# Fitting an antibody to a monooxygenase's helices

How can an antibody grip a surface that mixes oily and charged side chains? On this antibiotic biosynthesis monooxygenase from Pseudomonadota, helices present leucines and aromatic rings, which favor burial, beside glutamates and an arginine, which need water or polar partners. All structures and binding outcomes here come from computation rather than experiment.

Target: MSKKLYCIAEFAPKAGREQELFELLMSLEPLTLREDGCVRYRVTRQVKHQQAPTLSKFSIVFNEEWASIEAFEEHCKQPYIAEFFKKYVETPETALTDDCNVRVFSDQI

Starting antibody Fv: VH: QVQLVQSGAEVKKPGASVKVSCKAFGYTFIYSIIHWVRQAPGQGLEWVGWIIIFAGGTKYAQKFQGRVTMTRDTSISTAYMELSRLRSDDTAVYYCARSLSLSMDLAFDVWGQGTMVTVSS VL: DIQMTQSPSSVSASVGDRVTIACRASQDVSNWLNWYQQRPGKAPQLLIYAASNLQSGVPSRFSGSGSGTDFTLTINSLQPEDFATYYCQQDKKLPLTFGGGTKLEIK

Predicted starting complex, target first:
Amino acid sequence: MSKKLYCIAEFAPKAGREQELFELLMSLEPLTLREDGCVRYRVTRQVKHQQAPTLSKFSIVFNEEWASIEAFEEHCKQPYIAEFFKKYVETPETALTDDCNVRVFSDQI
Amino acid sequence: QVQLVQSGAEVKKPGASVKVSCKAFGYTFIYSIIHWVRQAPGQGLEWVGWIIIFAGGTKYAQKFQGRVTMTRDTSISTAYMELSRLRSDDTAVYYCARSLSLSMDLAFDVWGQGTMVTVSS
Amino acid sequence: DIQMTQSPSSVSASVGDRVTIACRASQDVSNWLNWYQQRPGKAPQLLIYAASNLQSGVPSRFSGSGSGTDFTLTINSLQPEDFATYYCQQDKKLPLTFGGGTKLEIK
Repeated sequence: MSKKLYCIAEFAPKAGREQELFELLMSLEPLTLREDGCVRYRVTRQVKHQQAPTLSKFSIVFNEEWASIEAFEEHCKQPYIAEFFKKYVETPETALTDDCNVRVFSDQI
Repeated sequence: QVQLVQSGAEVKKPGASVKVSCKAFGYTFIYSIIHWVRQAPGQGLEWVGWIIIFAGGTKYAQKFQGRVTMTRDTSISTAYMELSRLRSDDTAVYYCARSLSLSMDLAFDVWGQGTMVTVSS
Repeated sequence: DIQMTQSPSSVSASVGDRVTIACRASQDVSNWLNWYQQRPGKAPQLLIYAASNLQSGVPSRFSGSGSGTDFTLTINSLQPEDFATYYCQQDKKLPLTFGGGTKLEIK
């Protein structure tokens, strides 16, 4: 009885660092797509559009889909994921972000 | 132009270690994975392992686990492979090759020229 | 581990011929299959990635097809410079694994 998990990871890039952050996040895609239980793992940029006029400070978003909660949890334990967050989110001297949020969703209760 | 340049040929005795370098030119080094592939004389290609450059994380094929160490120095755009407790059947050309994290495949689109490692008594 | 089996192990053909090389994976690799050419004394070079995409700079006489477990590299109108060994390689699952190679000899 696996429960599919949807994850939205949002990033607010530091001024002038958006392209660098985007490319570094893209570099995670081939690694993560080869993890067991990864269904979707795609980084995207916010687009200005007349049907979506409200802009978020989180201009870069990972769109993730995991076959189970366990698969998502194993992903979070991966050393390359842990090192990415430590260096580029949590450590002020090397951080590329002003803010980051990770939100999880399920279409099943 | 994008290229990988490897250190020169090595001759080693059984039981010794060898460290091969692979210097990257013409692209942003941290966006790549460096793979090491070896080829014994007259034989096919064998994946040894990889290093994820931005993170330093490694994975090795099972037969090399415990004898190989892959590292990198991002300040000089260089990856290294060290193989210890050498045996005569480690005699091979050792290649470094990159895959770009900016595509969904892990194809090796650039290869170093190869480093011949000869292990003999 | 995913085992990659190539056939034939060698083939002899004439300039202008059409040559087909097969690669079979021991389990499904979707389209995560690459082809390399290795000329004698040289490093391998990428020809085809993701089963069917031609790498930049590779002549259009090369093509790849297949998905899942069965893949084919085709060389149309063989040229003298195509005398080489060809390898398939899956990149879906670690460890990354290569086929045993197909040596193409020109008569």

Numbering is sequential along each chain rather than by an antibody scheme. Heavy and light denote the binder's chains, and the working design is the best so far.

## Design 1

Problem: Heavy Met104, in CDR-H3, rests against target Glu29 and Leu33, and its backbone hydrogen-bonds to target Arg34. Does swapping Met104 to Phe affect binding?

Solution: It seems to: predicted binding weakens, so Met stays. No reliable pose emerges, though a rigid ring may be hard to accommodate here.

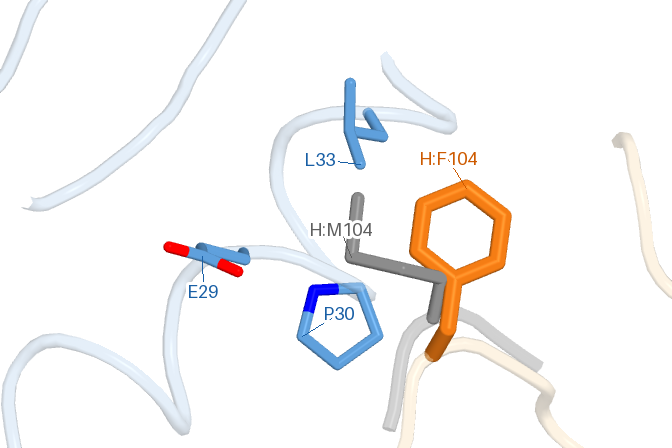
Heavy Met104 to Phe near target Glu29, Pro30 and Leu33, with the old side chain gray, the new orange and target residues blue. Here and below, any dashes link polar atoms that lie close in one sampled model; the text goes by what most predictions agree on, which may be fewer bonds.

## Design 2

Problem: Heavy Asp105 (CDR-H3) and light Trp32 (CDR-L1) both graze target Arg34. Which way do Asp105 to Ser and Trp32 to Tyr together push binding?

Solution: Upward, in the prediction, and both join the working design. Tyr settles against target Arg34, while Ser only brushes it and target Pro30. Better packing around the arginine may help, but neither swap can be credited alone.

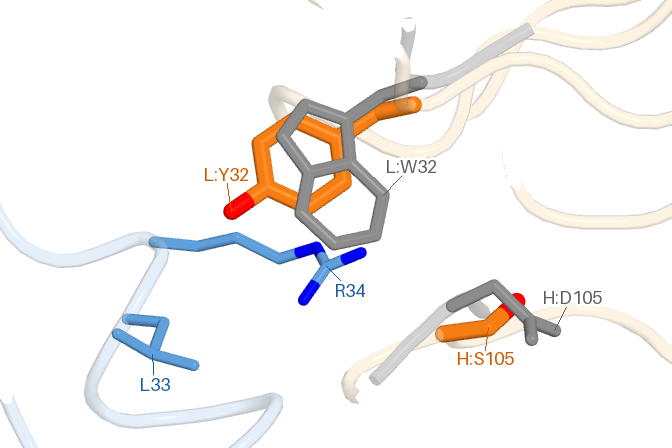
Light Trp32 to Tyr and heavy Asp105 to Ser near target Leu33 and Arg34.

## Design 3

Problem: Heavy Gly57, in CDR-H2, makes no lasting target contact. How should Gly57 to Ile rank against the working design?

Solution: Far above it in predicted binding, so Ile is kept. It reaches target Pro79, probably burying nonpolar surface that glycine leaves exposed.

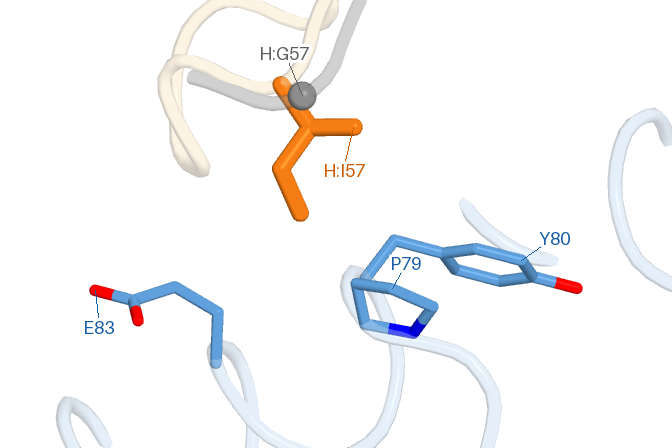
Heavy Gly57 to Ile near target Pro79, Tyr80 and Glu83.

## Design 4

Problem: Heavy Tyr31 (CDR-H1) lies against target Glu20, Glu23 and Leu24, and light Tyr32 against target Arg34. Do Tyr31 to Phe and Tyr32 to Glu reduce affinity?

Solution: Yes, predicted affinity falls sharply, and both are dropped. Glu could in principle pair with arginine, but no dependable pose shows what either swap does.

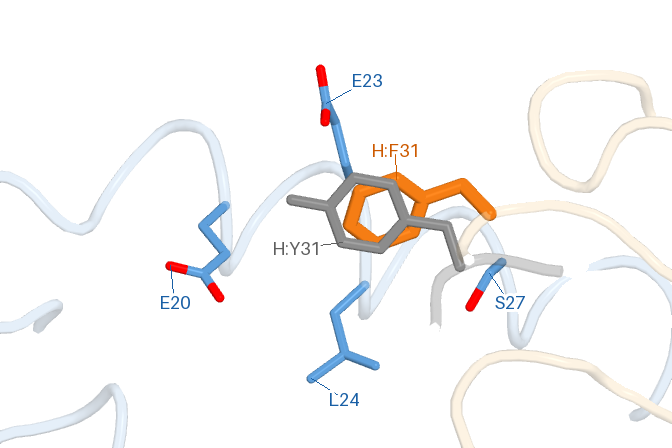
Heavy Tyr31 to Phe near target Glu20, Glu23 and Leu24.

## Design 5

Problem: Heavy Ile52, in CDR-H2, touches target Leu31. Does Ile52 to Met affect binding?

Solution: Apparently: modelled binding weakens greatly, so Ile stays. Met touches target Leu31 and Tyr80, while heavy Tyr31 loses target Glu20. A compact, branched side chain may fit better than a flexible one.

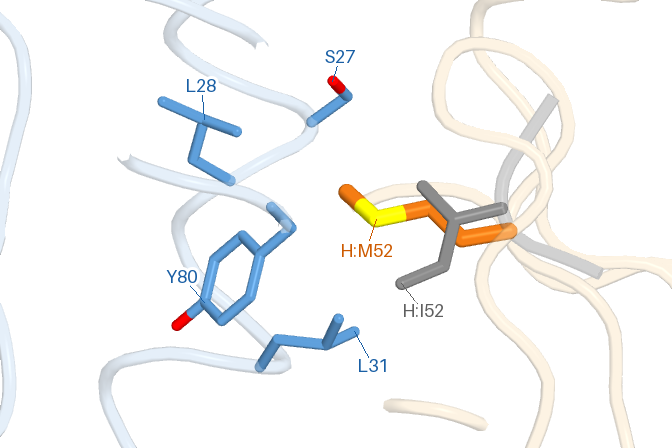
Heavy Ile52 to Met near target Leu31 and Tyr80.

## Design 6

Problem: Heavy Leu106, in CDR-H3, sits against target Pro30 and Arg34. In which direction does Leu106 to Trp push binding?

Solution: Steeply downward, as computed, so Leu remains. Trp trades target Pro30 for Leu31, and heavy Ser101 loses its hydrogen bond to the target Met26 backbone. The large ring probably displaces the loop.

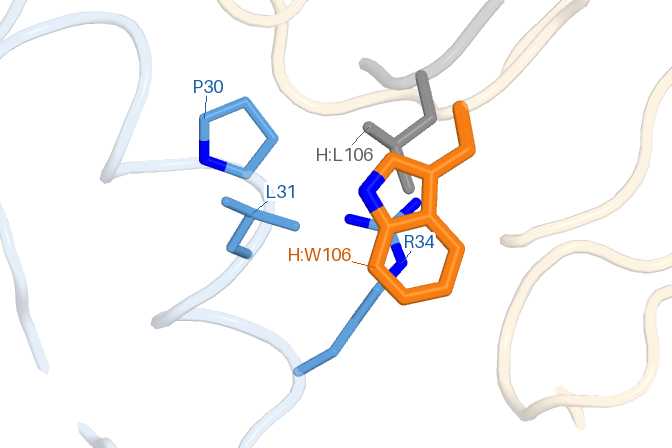
Heavy Leu106 to Trp near target Pro30, Leu31 and Arg34.

## Design 7

Problem: Heavy Ala55, in CDR-H2, contacts target Glu83. Where does Ala55 to Ser rank?

Solution: Far below the working design in predicted binding. Ser only skims target Leu24 and Ser27, and heavy Ser101 again loses its hydrogen bond. A hydroxyl may be poorly satisfied where a methyl group fits.

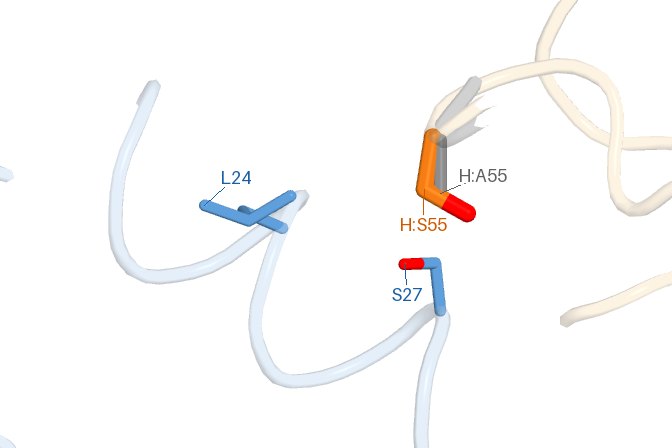
Heavy Ala55 to Ser near target Leu24 and Ser27, with the old binder overlaid on the new pose.

## Design 8

Problem: Heavy Met104 now touches target Glu29, Leu33 and Arg42, with its backbone bonded to target Arg34. Does Met104 to Gly reduce affinity?

Solution: No, it raises predicted affinity, and Gly is carried forward. The side-chain contacts vanish but the backbone hydrogen bond survives, suggesting that the loop sits more comfortably without a side chain here.

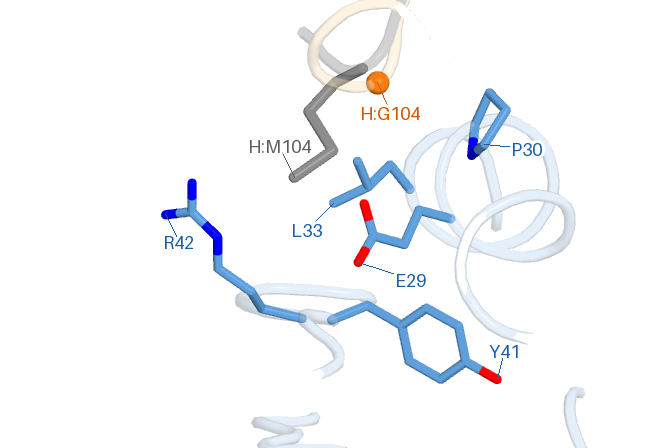
Heavy Met104 to Gly near target Glu29, Leu33 and Arg42.

## Design 9

Problem: Heavy Ile57 now covers target Pro79 and Tyr80. Does Ile57 to Val affect binding?

Solution: It seems to: computed binding weakens, so Ile stays. Val meets the same two residues but, being one carbon smaller, may cover them less fully.

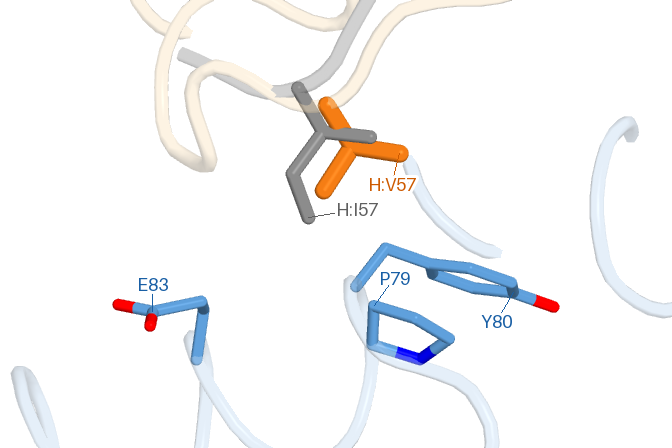
Heavy Ile57 to Val near target Pro79 and Tyr80.

## Design 10

Problem: Heavy Ile30, in CDR-H1, leans on target Leu24. Which way does Ile30 to Val push binding?

Solution: Neither way: predicted binding stays about level, and Ile is retained. Val scarcely reaches target Leu24, so this contact probably contributes little.

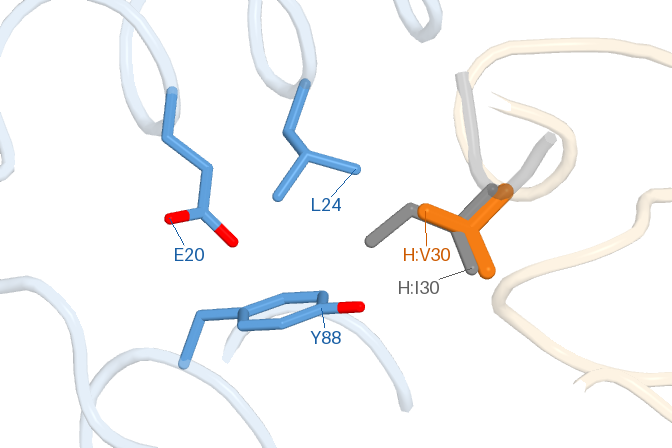
Heavy Ile30 to Val near target Glu20, Leu24 and Tyr88.

## Design 11

Problem: Heavy Ala55 meets target Glu83, and heavy Ile57 meets target Pro79 and Tyr80. How does Ala55 to Leu with Ile57 to Trp rank?

Solution: Far below the working design in modelled binding. Leu adds target Tyr80 and Trp hydrogen-bonds to target Glu83, but heavy Ile33 leaves target Leu31 and heavy Phe54 loses its backbone bond to target Lys87. The combined bulk may unseat neighboring residues.

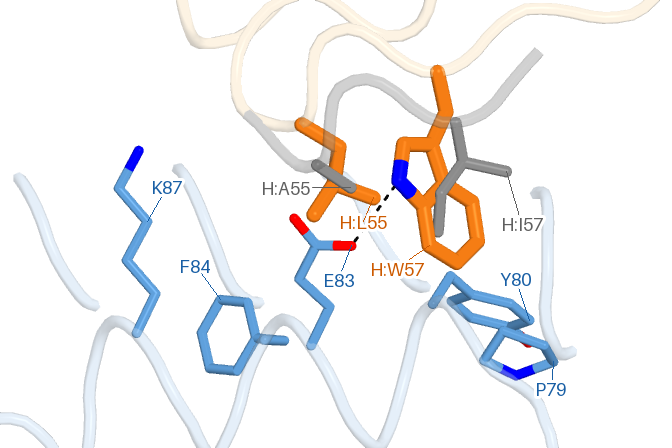
Heavy Ala55 to Leu and Ile57 to Trp near target Pro79, Tyr80 and Glu83.

## Design 12

Problem: Heavy Gly104 offers only its backbone bond to target Arg34. Does Gly104 to Glu reduce affinity?

Solution: Yes, expected affinity drops greatly, so Gly stays. Glu forms a salt bridge with target Arg42, but the pose shifts and heavy Ile30 and Tyr31 leave target Leu24. Accommodating the side chain seems to cost more than the bridge returns.

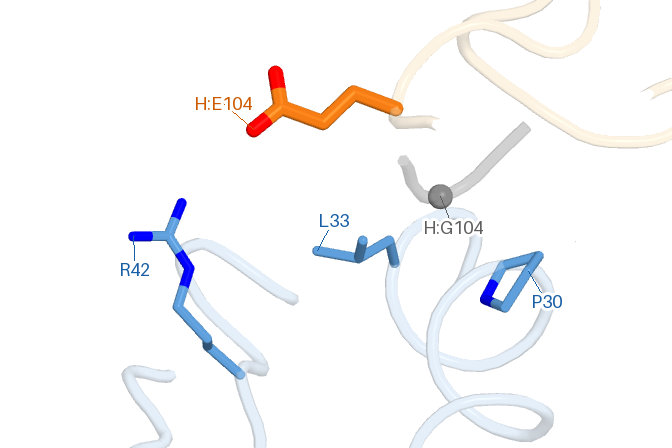
Heavy Gly104 to Glu near target Pro30, Leu33 and Arg42.

## Design 13

Problem: Light Asp91, in CDR-L3, holds target Arg34 through a salt bridge and a backbone hydrogen bond. Does Asp91 to Gly affect binding?

Solution: It appears to: predicted binding is much weaker, so Asp remains. The backbone bond persists, but the bridge disappears and the pose shifts. This charge pair likely anchors the antibody.

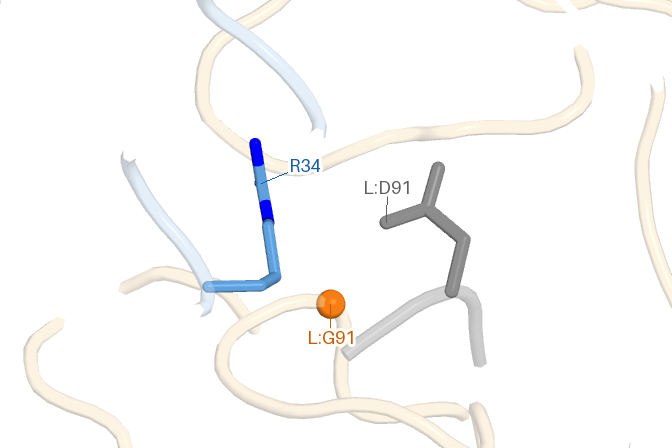
Light Asp91 to Gly near target Arg34.

## Design 14

Problem: Heavy Tyr31 spans target Glu20, Glu23 and Leu24. In which direction does Tyr31 to Val push binding?

Solution: Predicted binding stays roughly put, and Tyr is retained. Val still touches target Glu23 and Leu24, and heavy Ser101 gains a hydrogen bond to target Glu29. The ring appears dispensable.

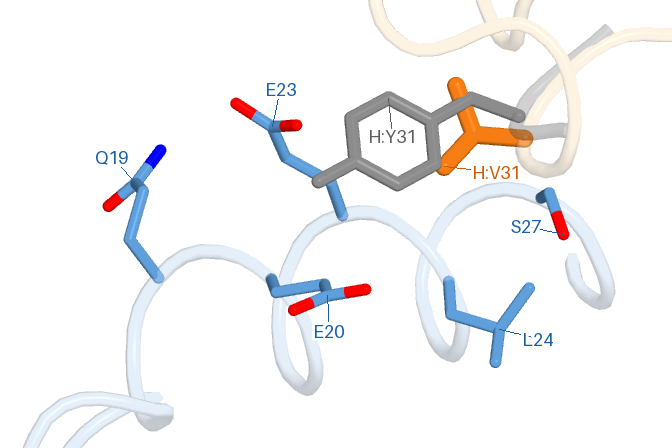
Heavy Tyr31 to Val near target Glu20, Glu23 and Leu24.

## Design 15

Problem: Heavy Leu106 contacts target Pro30 and Arg34. How should Leu106 to Ile rank?

Solution: Below the working design in predicted binding. Ile keeps both contacts, but heavy Ile33 loses target Leu31. Branching nearer the backbone may disturb the surrounding fit.

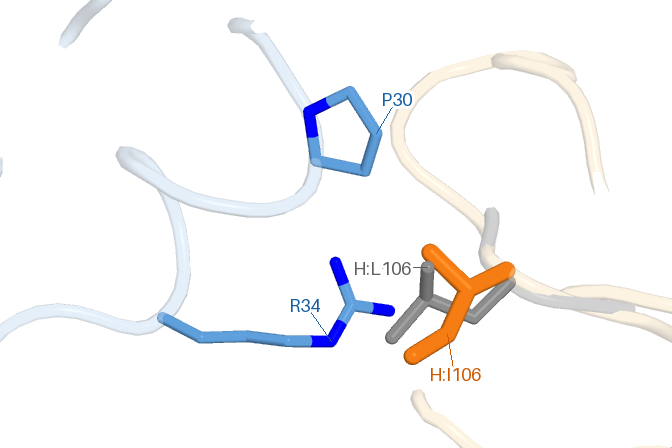
Heavy Leu106 to Ile near target Pro30 and Arg34.

## Design 16

Problem: In CDR-H3, heavy Ser101 hydrogen-bonds to the target Met26 backbone, and heavy Gly104 to target Arg34. Do Ser101 to Val and Gly104 to Trp reduce affinity?

Solution: Yes, computed affinity falls steeply, and neither is kept. Val rests on target Ser27 without serine's hydrogen bond, while Trp makes only the existing backbone bond. The lost hydroxyl, the added bulk or both could be responsible.

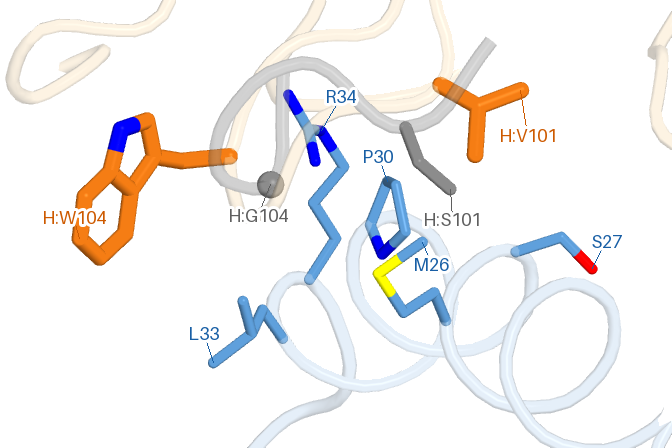
Heavy Ser101 to Val and Gly104 to Trp near target Met26, Ser27 and Arg34.

## Design 17

Problem: Heavy Tyr31 touches target Glu20, Glu23 and Leu24, while light Lys92 (CDR-L3) grazes target Arg34. Do Tyr31 to Phe and Lys92 to Tyr affect binding?

Solution: They don't appear to: predicted binding is similar, and the working design stands. Both new residues keep their predecessors' contacts. Phe therefore seems tolerated, which points to light Tyr32 to Glu as the likelier cause of the drop in design 4.

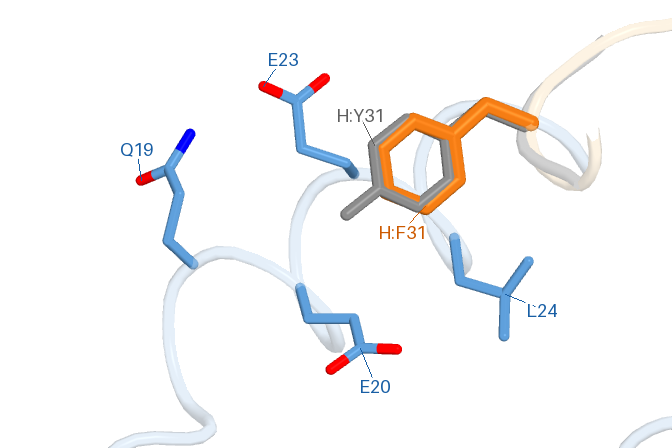
Heavy Tyr31 to Phe near target Glu20, Glu23 and Leu24.

## What does this target want from a binder?

Design 8 is the best overall, with predicted binding far above the start. It carries heavy Gly57 to Ile, Met104 to Gly and Asp105 to Ser, plus light Trp32 to Tyr.

Final antibody Fv: VH: QVQLVQSGAEVKKPGASVKVSCKAFGYTFIYSIIHWVRQAPGQGLEWVGWIIIFAGITKYAQKFQGRVTMTRDTSISTAYMELSRLRSDDTAVYYCARSLSLSGSLAFDVWGQGTMVTVSS VL: DIQMTQSPSSVSASVGDRVTIACRASQDVSNYLNWYQQRPGKAPQLLIYAASNLQSGVPSRFSGSGSGTDFTLTINSLQPEDFATYYCQQDKKLPLTFGGGTKLEIK

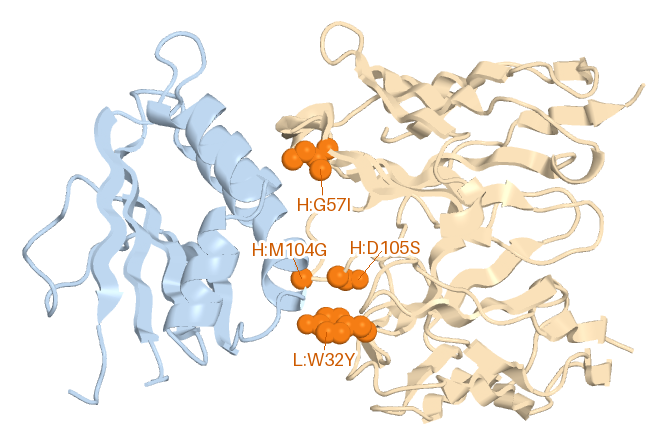
The whole final complex, with the target pale blue, the binder pale orange and side chains that differ from the start as orange spheres.

The predictions favor surrounding target Arg34 with a carboxylate at light 91, tyrosine at light 32, leucine at heavy 106 and the backbone of glycine at heavy 104. Nearby, heavy Ser101 supplies a hydrogen bond to the target backbone.

They also favor closely fitted nonpolar side chains: heavy Ile33, Trp50 and Ile52 on target Leu31, heavy Ala55 against target Glu83, and heavy Ile57 over target Pro79 and Tyr80. Heavy Phe54, never varied, sits among target Leu24, Leu28, Phe84 and Tyr88. Heavy 30 and 31 tolerate the nonpolar substitutes tried.

The changes they disfavor are removing the charge at light 91, putting serine at heavy 55, adding bulk at heavy 104, reshaping heavy 52 or 106, shortening heavy 57, and enlarging heavy 55 and 57 together. Here, an extra contact seems to help only when the rest of the interface stays seated.